# Substitutions in a minibinder against a Chryseobacterium tail fiber protein

Target, the tail fiber protein from Chryseobacterium (possibly one domain of it): MKTFNFNQTGGFKLVTEILAGLQDAYSIYSGVARMAGEKAIVSGCEDLGVNVGDGYVIINGELLEFKGSVKQSTVIIKEENTQAAFEDGSIKPFEKYRYATFGYSTSAYTWSDFKRVTPLNTIEDRLSKLEKIAKPILEGNSPILFLKPANEIPPGYEEWTGSAGRTLVGRDPSDSDFSVLGATGGSKTSTIQKMNLPQVKIGTSIYTNGGRLVDDTGPMDNIGTTPNGTQIETEVLGLSEPLKTLDPYRIVNYIIYKG

Starting minibinder: GSDSFMGNAIKQLQALKDDLSKSGRDNISKEQAKALLRMFKRFIRFSKVAIEFLEQQGLREAAEELKRINKDYQKRYEKALERRIR

In silico complex, binder last:
């Protein structure tokens, strides 16, 4: 540019210096817009119940002042233009001001799509918590119940057969039946033995006449105190068939993460 | 984008700079100064929001650069524009 002499209050120097400052800041502003996403709340816009307060939003890479009002489901961008006369006598647009507010239009933006910007350290804290929750699974120490066939097991998982045909029971160190991890026991059947029967007597009747057994032909030999040891036995009471001890059950798979 | 507040402000300042260069005049009108003062005050508000965001994201160098620009411009140019309007 050929020489223009701007005094300390000269318009050309003032405009040039303001322009240079805005250009220097523009790349920083573009960075803010890229980091915040396509629809974001950067600051303010507090939910006050019926109203949402003033603040700042990003819409499609543009940082905009948000003018709060009664809450609505959609946001619009309003544009206010100011014209000025230029030295060539023309009247041209000079100031363009854009801001967001609640309103309806065919190009409106859904308010619920706007995400408030979260500080990076908060994200790391949230990830750390999720990692702690997932740790038993990722280390292969927590099999997961799986309702689909083994041929549909996702990548990174394998079938876990440690529970095949078994009910899982919580460890109890105070009970010798359940004190050792991975121990197995129990049975699908049980056989009743004499020691399982109640300690009772079964009554029976013997017909006698004058201390003798009788039949329709007369008195038989005396039932004395003779030690010859004749036994009277019942019919066989059972067949020693095992009892089934299965509860109602539902078959599932288990899978375990291997990485 | 180029149709953002910042993009439009830069375009309009470039047009004003070019107009002053072509005409050989050294001064802006009162109406142009009023518009520049409004744009400048908006820039300061947007800068404060951007500074806070950059600090929250740990981008301290960018935040300090924008603080420097903001402070320098508020100190040097707000009064100059106000005097031009009076």
């Amino acid at each position: 540019m050929k020489t223009f002499n701007f005094n300390q209050t000269g318009g050309f120097k003032l405009v040039t210096e303001i322009l240079a400052g805005l250009q220097d800041a523009y790349s920083i502003y573009s960075g803010v817009a890229r980091m915040a996403g396509e629809k974001a709340i950067v600051s303010g816009c507090e939910d006050l119940g019926v109203n949402v307060g003033d603040g700042y939003v990003i819409i499609n890479g543009e940082l905009l002042e948000f003018k709060g009002s009664v809450k609505q489901s959609t946001v619009i961008i309003k544009e206010e233009n100011t014209q000025a006369a230029f030295e060539d006598g023309s009247i041209k647009p000079f100031e363009k001001y854009r801001y967001a507010t609640f309103g309806y239009s065919t190009s409106a933006y859904t308010w619920s799509d706007f995400k408030r910007v979260t500080p990076l350290n908060t994200i790391e804290d949230r990830l750390s918590k999720l990692e702690k929750i997932a740790k038993p699974i990722l280390e292969g120490n927590s099999p997961i119940l799986f309702l689909k066939p083994a041929n549909e097991i996702p990548p990174g998982y394998e079938e876990w057969t440690g529970s095949a045909g078994r009910t899982l029971v919580g460890r109890d160190p105070s009970d010798s039946d359940f004190s050792v991890l991975g121990a197995t026991g129990g049975s699908k059947t049980s056989t009743i033995q004499k020691m399982n029967l109640p300690q009772v007597k079964i009554g029976t009747s013997i017909y006698t006449n004058g201390g003798r057994l009788v039949d329709d032909t007369g008195p038989m030999d005396n039932i004395g105190t003779t030690p010859n040891g004749t036994q009277i036995e019942t019919e066989v009471l059972g067949l020693s068939e095992p009892l089934k001890t299965l509860d109602p059950y539902r078959i599932v798979n288990y899978i375990i993460y291997k990485g | 984008g180029s149709d953002s507040f910042m993009g439009n402000a830069i375009k309009q300042l470039q047009a004003l700079k070019d107009d002053l260069s072509k005409s050989g005049r050294d001064n802006i009108s009162k109406e142009q100064a009023k518009a520049l003062l409004r744009m400048f005050k908006r820039f300061i508000r947007f800068s404060k929001v951007a500074i806070e965001f950059l600090e929250q994201q740990g981008l301290r160098e960018a935040a300090e650069e924008l603080k420097r620009i903001n402070k320098d411009y508020q100190k040097r140019y707000e009064k100059a524009l106000e005097r031009r309007i009076r």

Nothing here was measured in the laboratory: all structures and effects on binding are computed predictions.

## Y73M

What happens when methionine replaces the binder's Tyr73, which sits in helix 3, packs against target Glu17, Ile18 and Gly21, and hydrogen-bonds to the backbone of Glu17 and Gly21?

The mutant comes out far ahead in the prediction and becomes the reference, the design that later mutants are built on and compared with. Met73 gives up the hydrogen bonds and lies against target Ile18, Gly21 and Leu22. A flexible, nonpolar side chain probably fits this hydrophobic helix face better than a rigid ring.

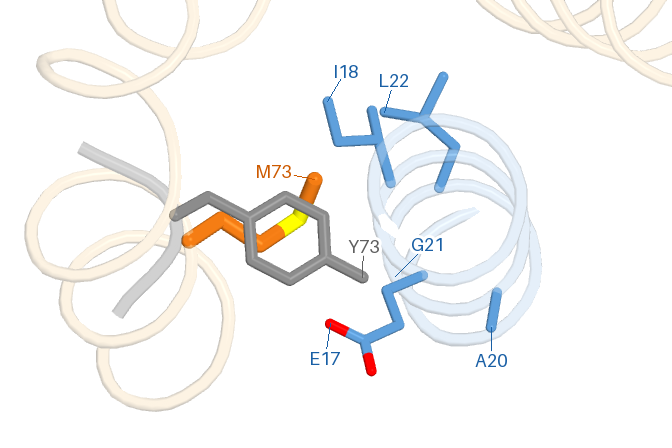
Y73M near target Glu17, Ile18, Gly21 and Leu22, with the old side chain gray, the new one orange and target residues blue. Dashes in these pictures mark polar contacts in a single prediction; a bond that most other predictions lack is treated as absent in the text.

## M6A/R84L

Binder Met6, in helix 1, rests on target Leu22, Ala25, Tyr26 and Tyr29, while Arg84, in helix 3, touches target Leu14. How do alanine and leucine fare in their places?

The predicted loss is large, and the reference stays. The mutant cannot be placed on the target with confidence, so its contacts are unknown. Stripping Met6 from its hydrophobic patch is a plausible cause, but R84L may contribute.

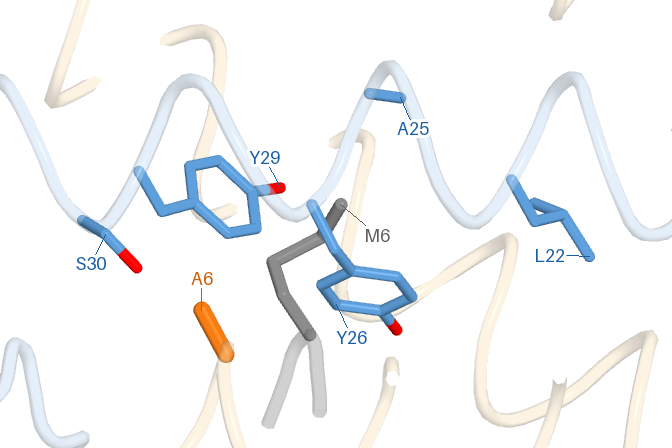
M6A with target Leu22, Ala25, Tyr26 and Tyr29.

## R25A/Q32T

What follows from shortening the binder's loop residue Arg25, salt-bridged to target Glu87, together with Gln32 in helix 2, which leans on target Phe94?

The pair ranks worse and is set aside. Ala25 still touches Glu87 but cannot pair with its charge, and Thr32 trades Phe94 for a hydrogen bond to the backbone of target Ala85. Binder Asp26 also loses contact with target Gly10 and Gly11. A less well anchored loop may be responsible, though neither substitution is tested alone.

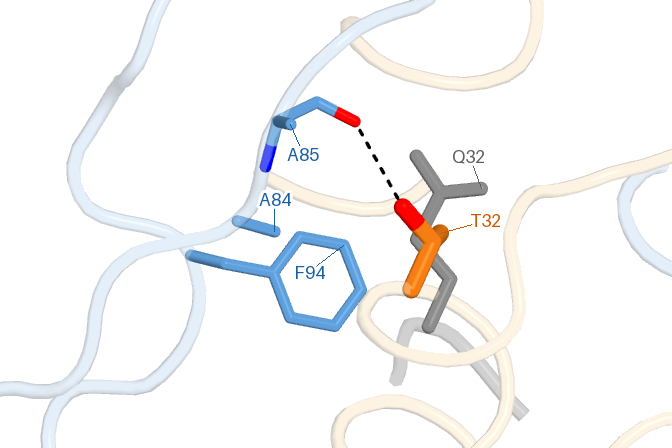
Q32T with target Ala84, Ala85 and Phe94.

## S2D/K17I

Near the binder's N-terminus, Ser2 has no lasting target contact; in helix 1, Lys17 lies against target Phe12. What do aspartate and isoleucine do here?

Together they bring a predicted gain and enter the reference. Asp2 packs against and hydrogen-bonds to target Tyr26, while Ile17 reaches target Val15, Thr16 and Leu19 as well as Phe12. That largely nonpolar patch should suit isoleucine better than lysine, but either substitution could account for the gain.

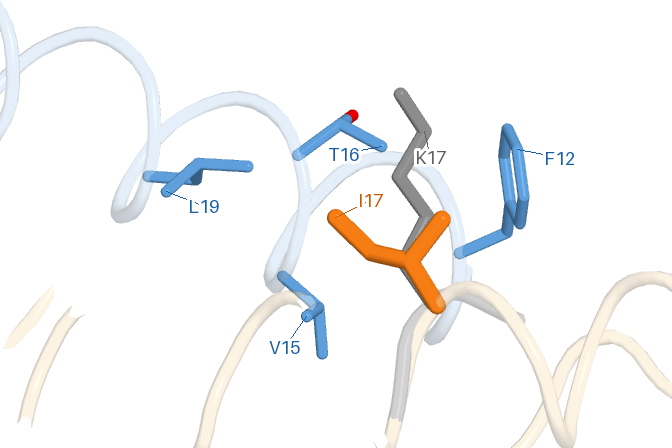
K17I with target Phe12, Val15, Thr16 and Leu19.

## R45Y

Binder Arg45, in helix 2, forms a salt bridge with target Glu65. Can tyrosine take its place?

This substitution is predicted to be strongly deleterious and is dropped. Tyr45 only grazes target Tyr56, the salt bridge is gone, and neighboring binder Phe46 loses contact with target Leu63. The position appears to need a positive charge facing Glu65.

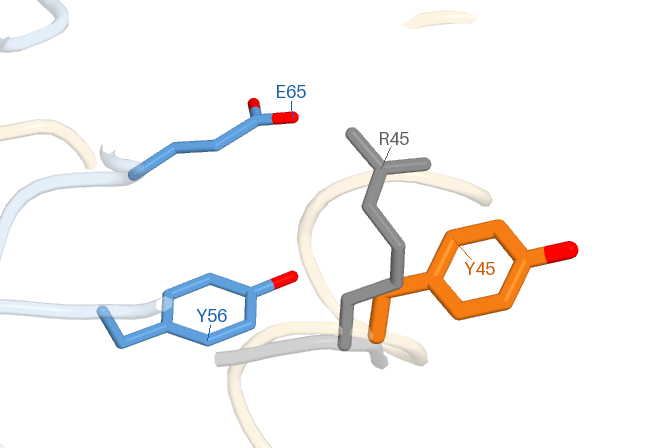
R45Y with target Tyr56 and Glu65.

## A9I/Q32K

In the reference, binder Ala9 in helix 1 just reaches target Leu22, and Gln32 brushes target Ala85 and Phe94. What is the effect of longer side chains at both?

The mutant falls far behind in the prediction, leaving the reference unchanged. Ile9 packs against Leu22, and Lys32 meets target Ala84 and Phe94 and hydrogen-bonds to the Ala85 backbone. Binder Met6 and Ala15, however, lose target Ala25 and Phe86, respectively. Added bulk may shift helix 1, but the contacts do not clearly explain so large a loss.

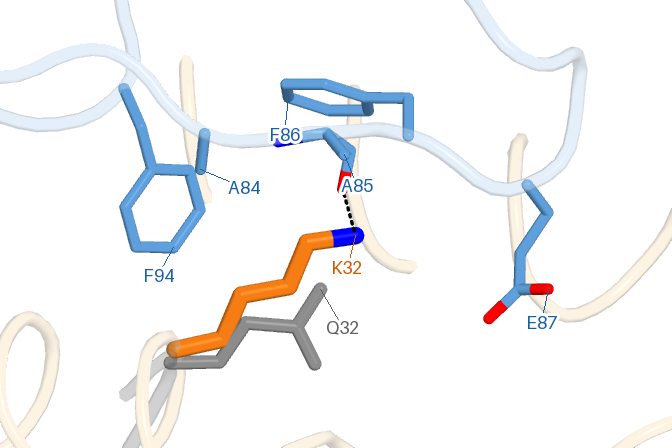
Q32K with target Ala84, Ala85 and Phe94.

## D3N/L59Q

The binder's Asp3 forms salt bridges with target Lys96 and Arg98 but also sits near the like charge of Glu79. Leu59, in the loop after helix 2, touches target Met35. How do amides perform at these positions?

They rank better, and both are carried forward. Asn3 hydrogen-bonds to Lys96 and, through backbone, to Arg98, while Gln59 keeps the Met35 contact. Relief of repulsion from Glu79 may outweigh the lost salt bridges, although a contribution from Gln59 cannot be excluded.

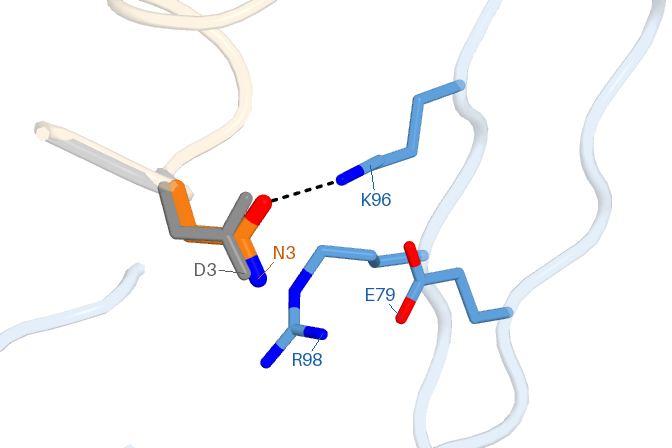
D3N with target Glu79, Lys96 and Arg98.

## N8R/D26S

Binder Asn8, in helix 1, rests on target Lys96. In the following loop, Asp26 touches target Gly10 and hydrogen-bonds to the backbone of Gly11 and Phe12. What if they become arginine and serine?

The result is a predicted loss, so neither is kept. Arg8 gains a salt bridge with target Glu62 but approaches the positive Arg98, and binder Asn3 loses Lys96 and Arg98. Ser26 merely skims target Thr9 and Gly11. Either disturbance could be the cause.

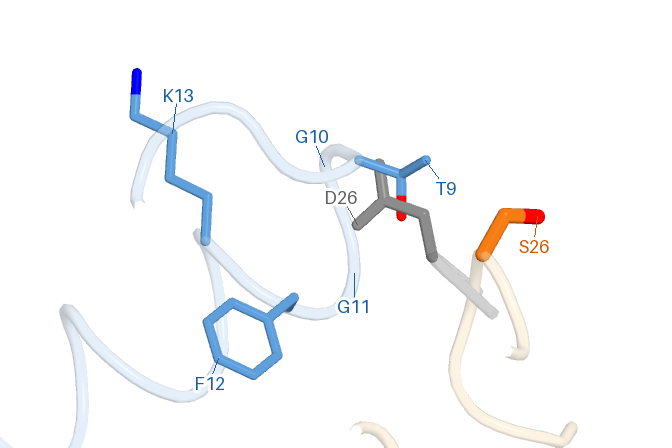
D26S with target Thr9, Gly10, Gly11 and Phe12.

## D26N/R38Y

How does the binder respond when Asp26, on the target's Gly10–Phe12 stretch, becomes asparagine, and Arg38 in helix 2, salt-bridged to target Glu95, becomes tyrosine?

It comes out behind in the prediction, and the reference holds. Asn26 makes only a backbone-to-backbone hydrogen bond with Phe12, and Tyr38 gives up the salt bridge for a glancing contact with target Phe94. Binder Asn3 again loses its partners. Weaker polar anchoring is a likely reason, but the two substitutions cannot be separated.

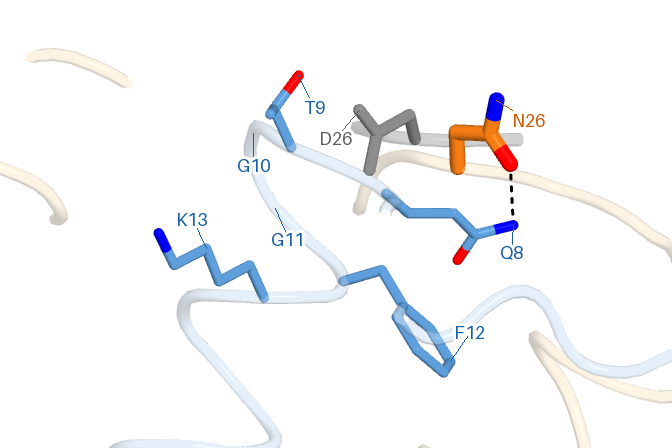
D26N with target Gly10, Gly11 and Phe12.

## D19M/D26H

Binder Asp19, in helix 1, packs against target Phe86 and Glu87 and hydrogen-bonds to the Glu87 backbone, despite their like charges. What comes of methionine here, with histidine replacing Asp26 beside target Gly10–Phe12?

The combination is predicted to be deleterious and is discarded. Met19 retains only a faint contact with Phe86, while His26 makes backbone hydrogen bonds with Gly11 and Phe12 but leaves Gly10. Every replacement of Asp26 has lost the Gly10 packing, which hints that aspartate fits best, though each came with a second substitution.

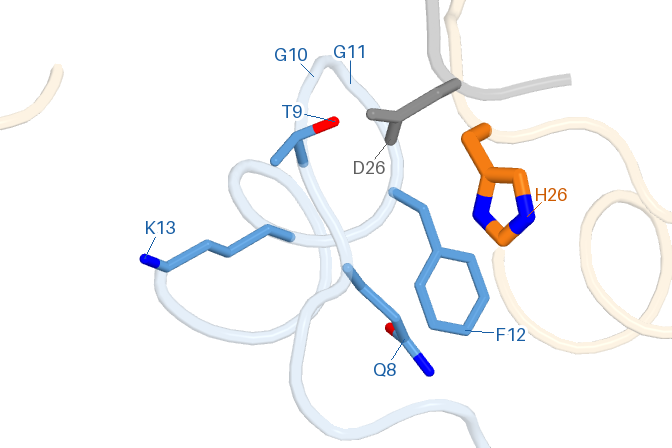
D26H with target Gly10, Gly11 and Phe12.

## A62R/Y77W

In binder helix 3, Ala62 grazes target Ile28, and Tyr77 packs against target Leu14, Glu17 and Ile18, hydrogen-bonding to Glu17. What do the larger arginine and tryptophan offer?

The mutant ranks worse and is not retained. Both new residues keep the same contacts as the old, while binder Leu81 loses Ile18. The larger ring might nudge the helix, but the contacts give little explanation.

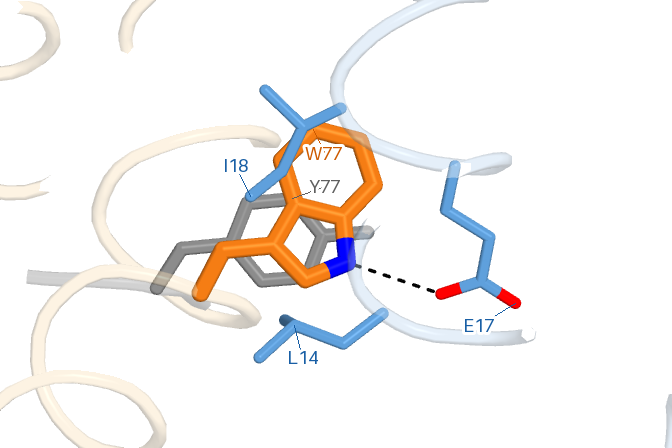
Y77W with target Leu14, Glu17 and Ile18.

## D19N

What happens if the only change is asparagine for binder Asp19, which lies against target Phe86 and the negatively charged Glu87?

The prediction shows a loss, and Asp19 stays. Asn19 hydrogen-bonds to target Asp88 instead, leaving Phe86 and Glu87, and binder Asn3 loses its hydrogen bonds. Methionine also gave up the bond to the Glu87 backbone, so this interaction seems worth more than removing the charge repulsion.

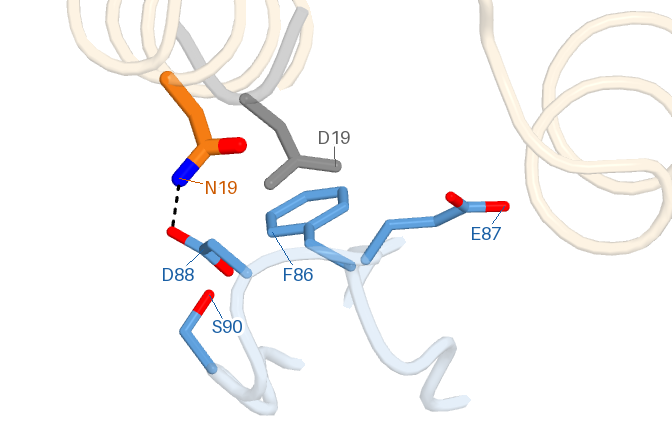
D19N with target Phe86, Glu87 and Asp88.

## K11R

Binder Lys11, in helix 1, has no persistent contact with the target. Does arginine behave differently?

The substitution is predicted to be neutral, and the reference is unchanged. Arg11 also stays clear of the target, so keeping the same charge away from the interface presumably changes little.

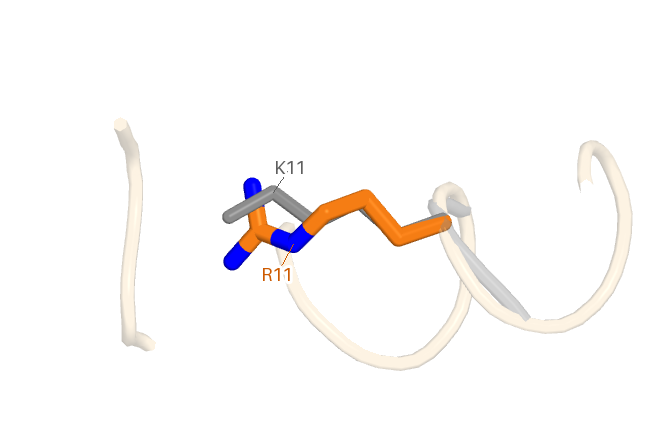
K11R, with no target residue near enough to be drawn.

## N27E

What does a negative charge do in place of the binder's loop residue Asn27, which lightly touches target Gly11?

The mutant ranks about level with the reference and is not adopted. Glu27 makes the same marginal contact, apparently finding no partner for its charge.

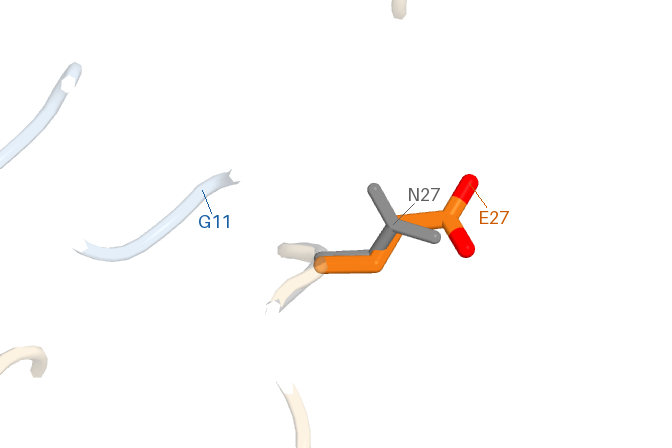
N27E with target Gly11.

## The final design and what the target favors

The best design carries S2D/D3N/K17I/L59Q/Y73M and comes out far ahead of the start in the prediction, with a confidently modelled interface.

Its sequence: GDNSFMGNAIKQLQALIDDLSKSGRDNISKEQAKALLRMFKRFIRFSKVAIEFLEQQGQREAAEELKRINKDMQKRYEKALERRIR

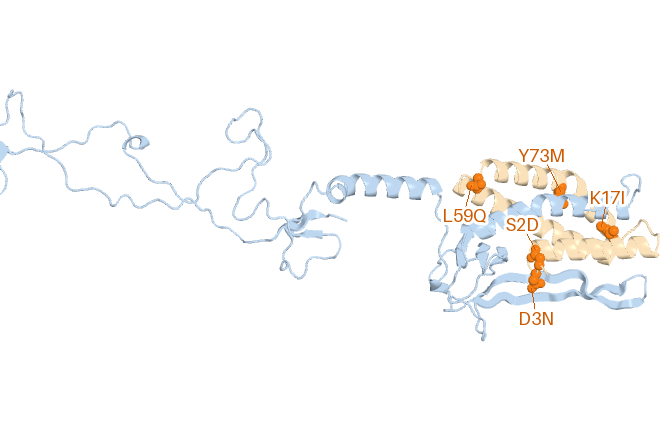
The final complex, with the target pale blue, the binder pale orange and side chains that differ from the start as orange spheres.

The predictions favor nonpolar side chains along the target's helical surface from Phe12 to Tyr29. Binder Met73, against Ile18, Gly21 and Leu22, has the clearest support, with evidence from paired substitutions for Ile17 and Met6. Binder Phe43, Phe46 and Phe53 also pack extensively in the model, but are never varied.

Around this core, the predictions favor specific polar partners. Binder Arg45 opposite target Glu65 and Asp19 at the Glu87 backbone are each supported by a single substitution. Less certain are the binder's Arg25 facing Glu87, Arg38 facing Glu95, Asp26 on Gly10–Phe12, Asp2 at Tyr26 and neutral Asn3 among Glu79, Lys96 and Arg98. Binder positions 11 and 27 tolerate the changes tried.

The predictions argue against trading salt-bridging arginines for aromatic rings, and against removing a charge merely because a like charge is near. They also suggest caution with added bulk at binder positions 9, 32, 62 and 77, where larger side chains, tried in pairs, rank worse even when they add contacts.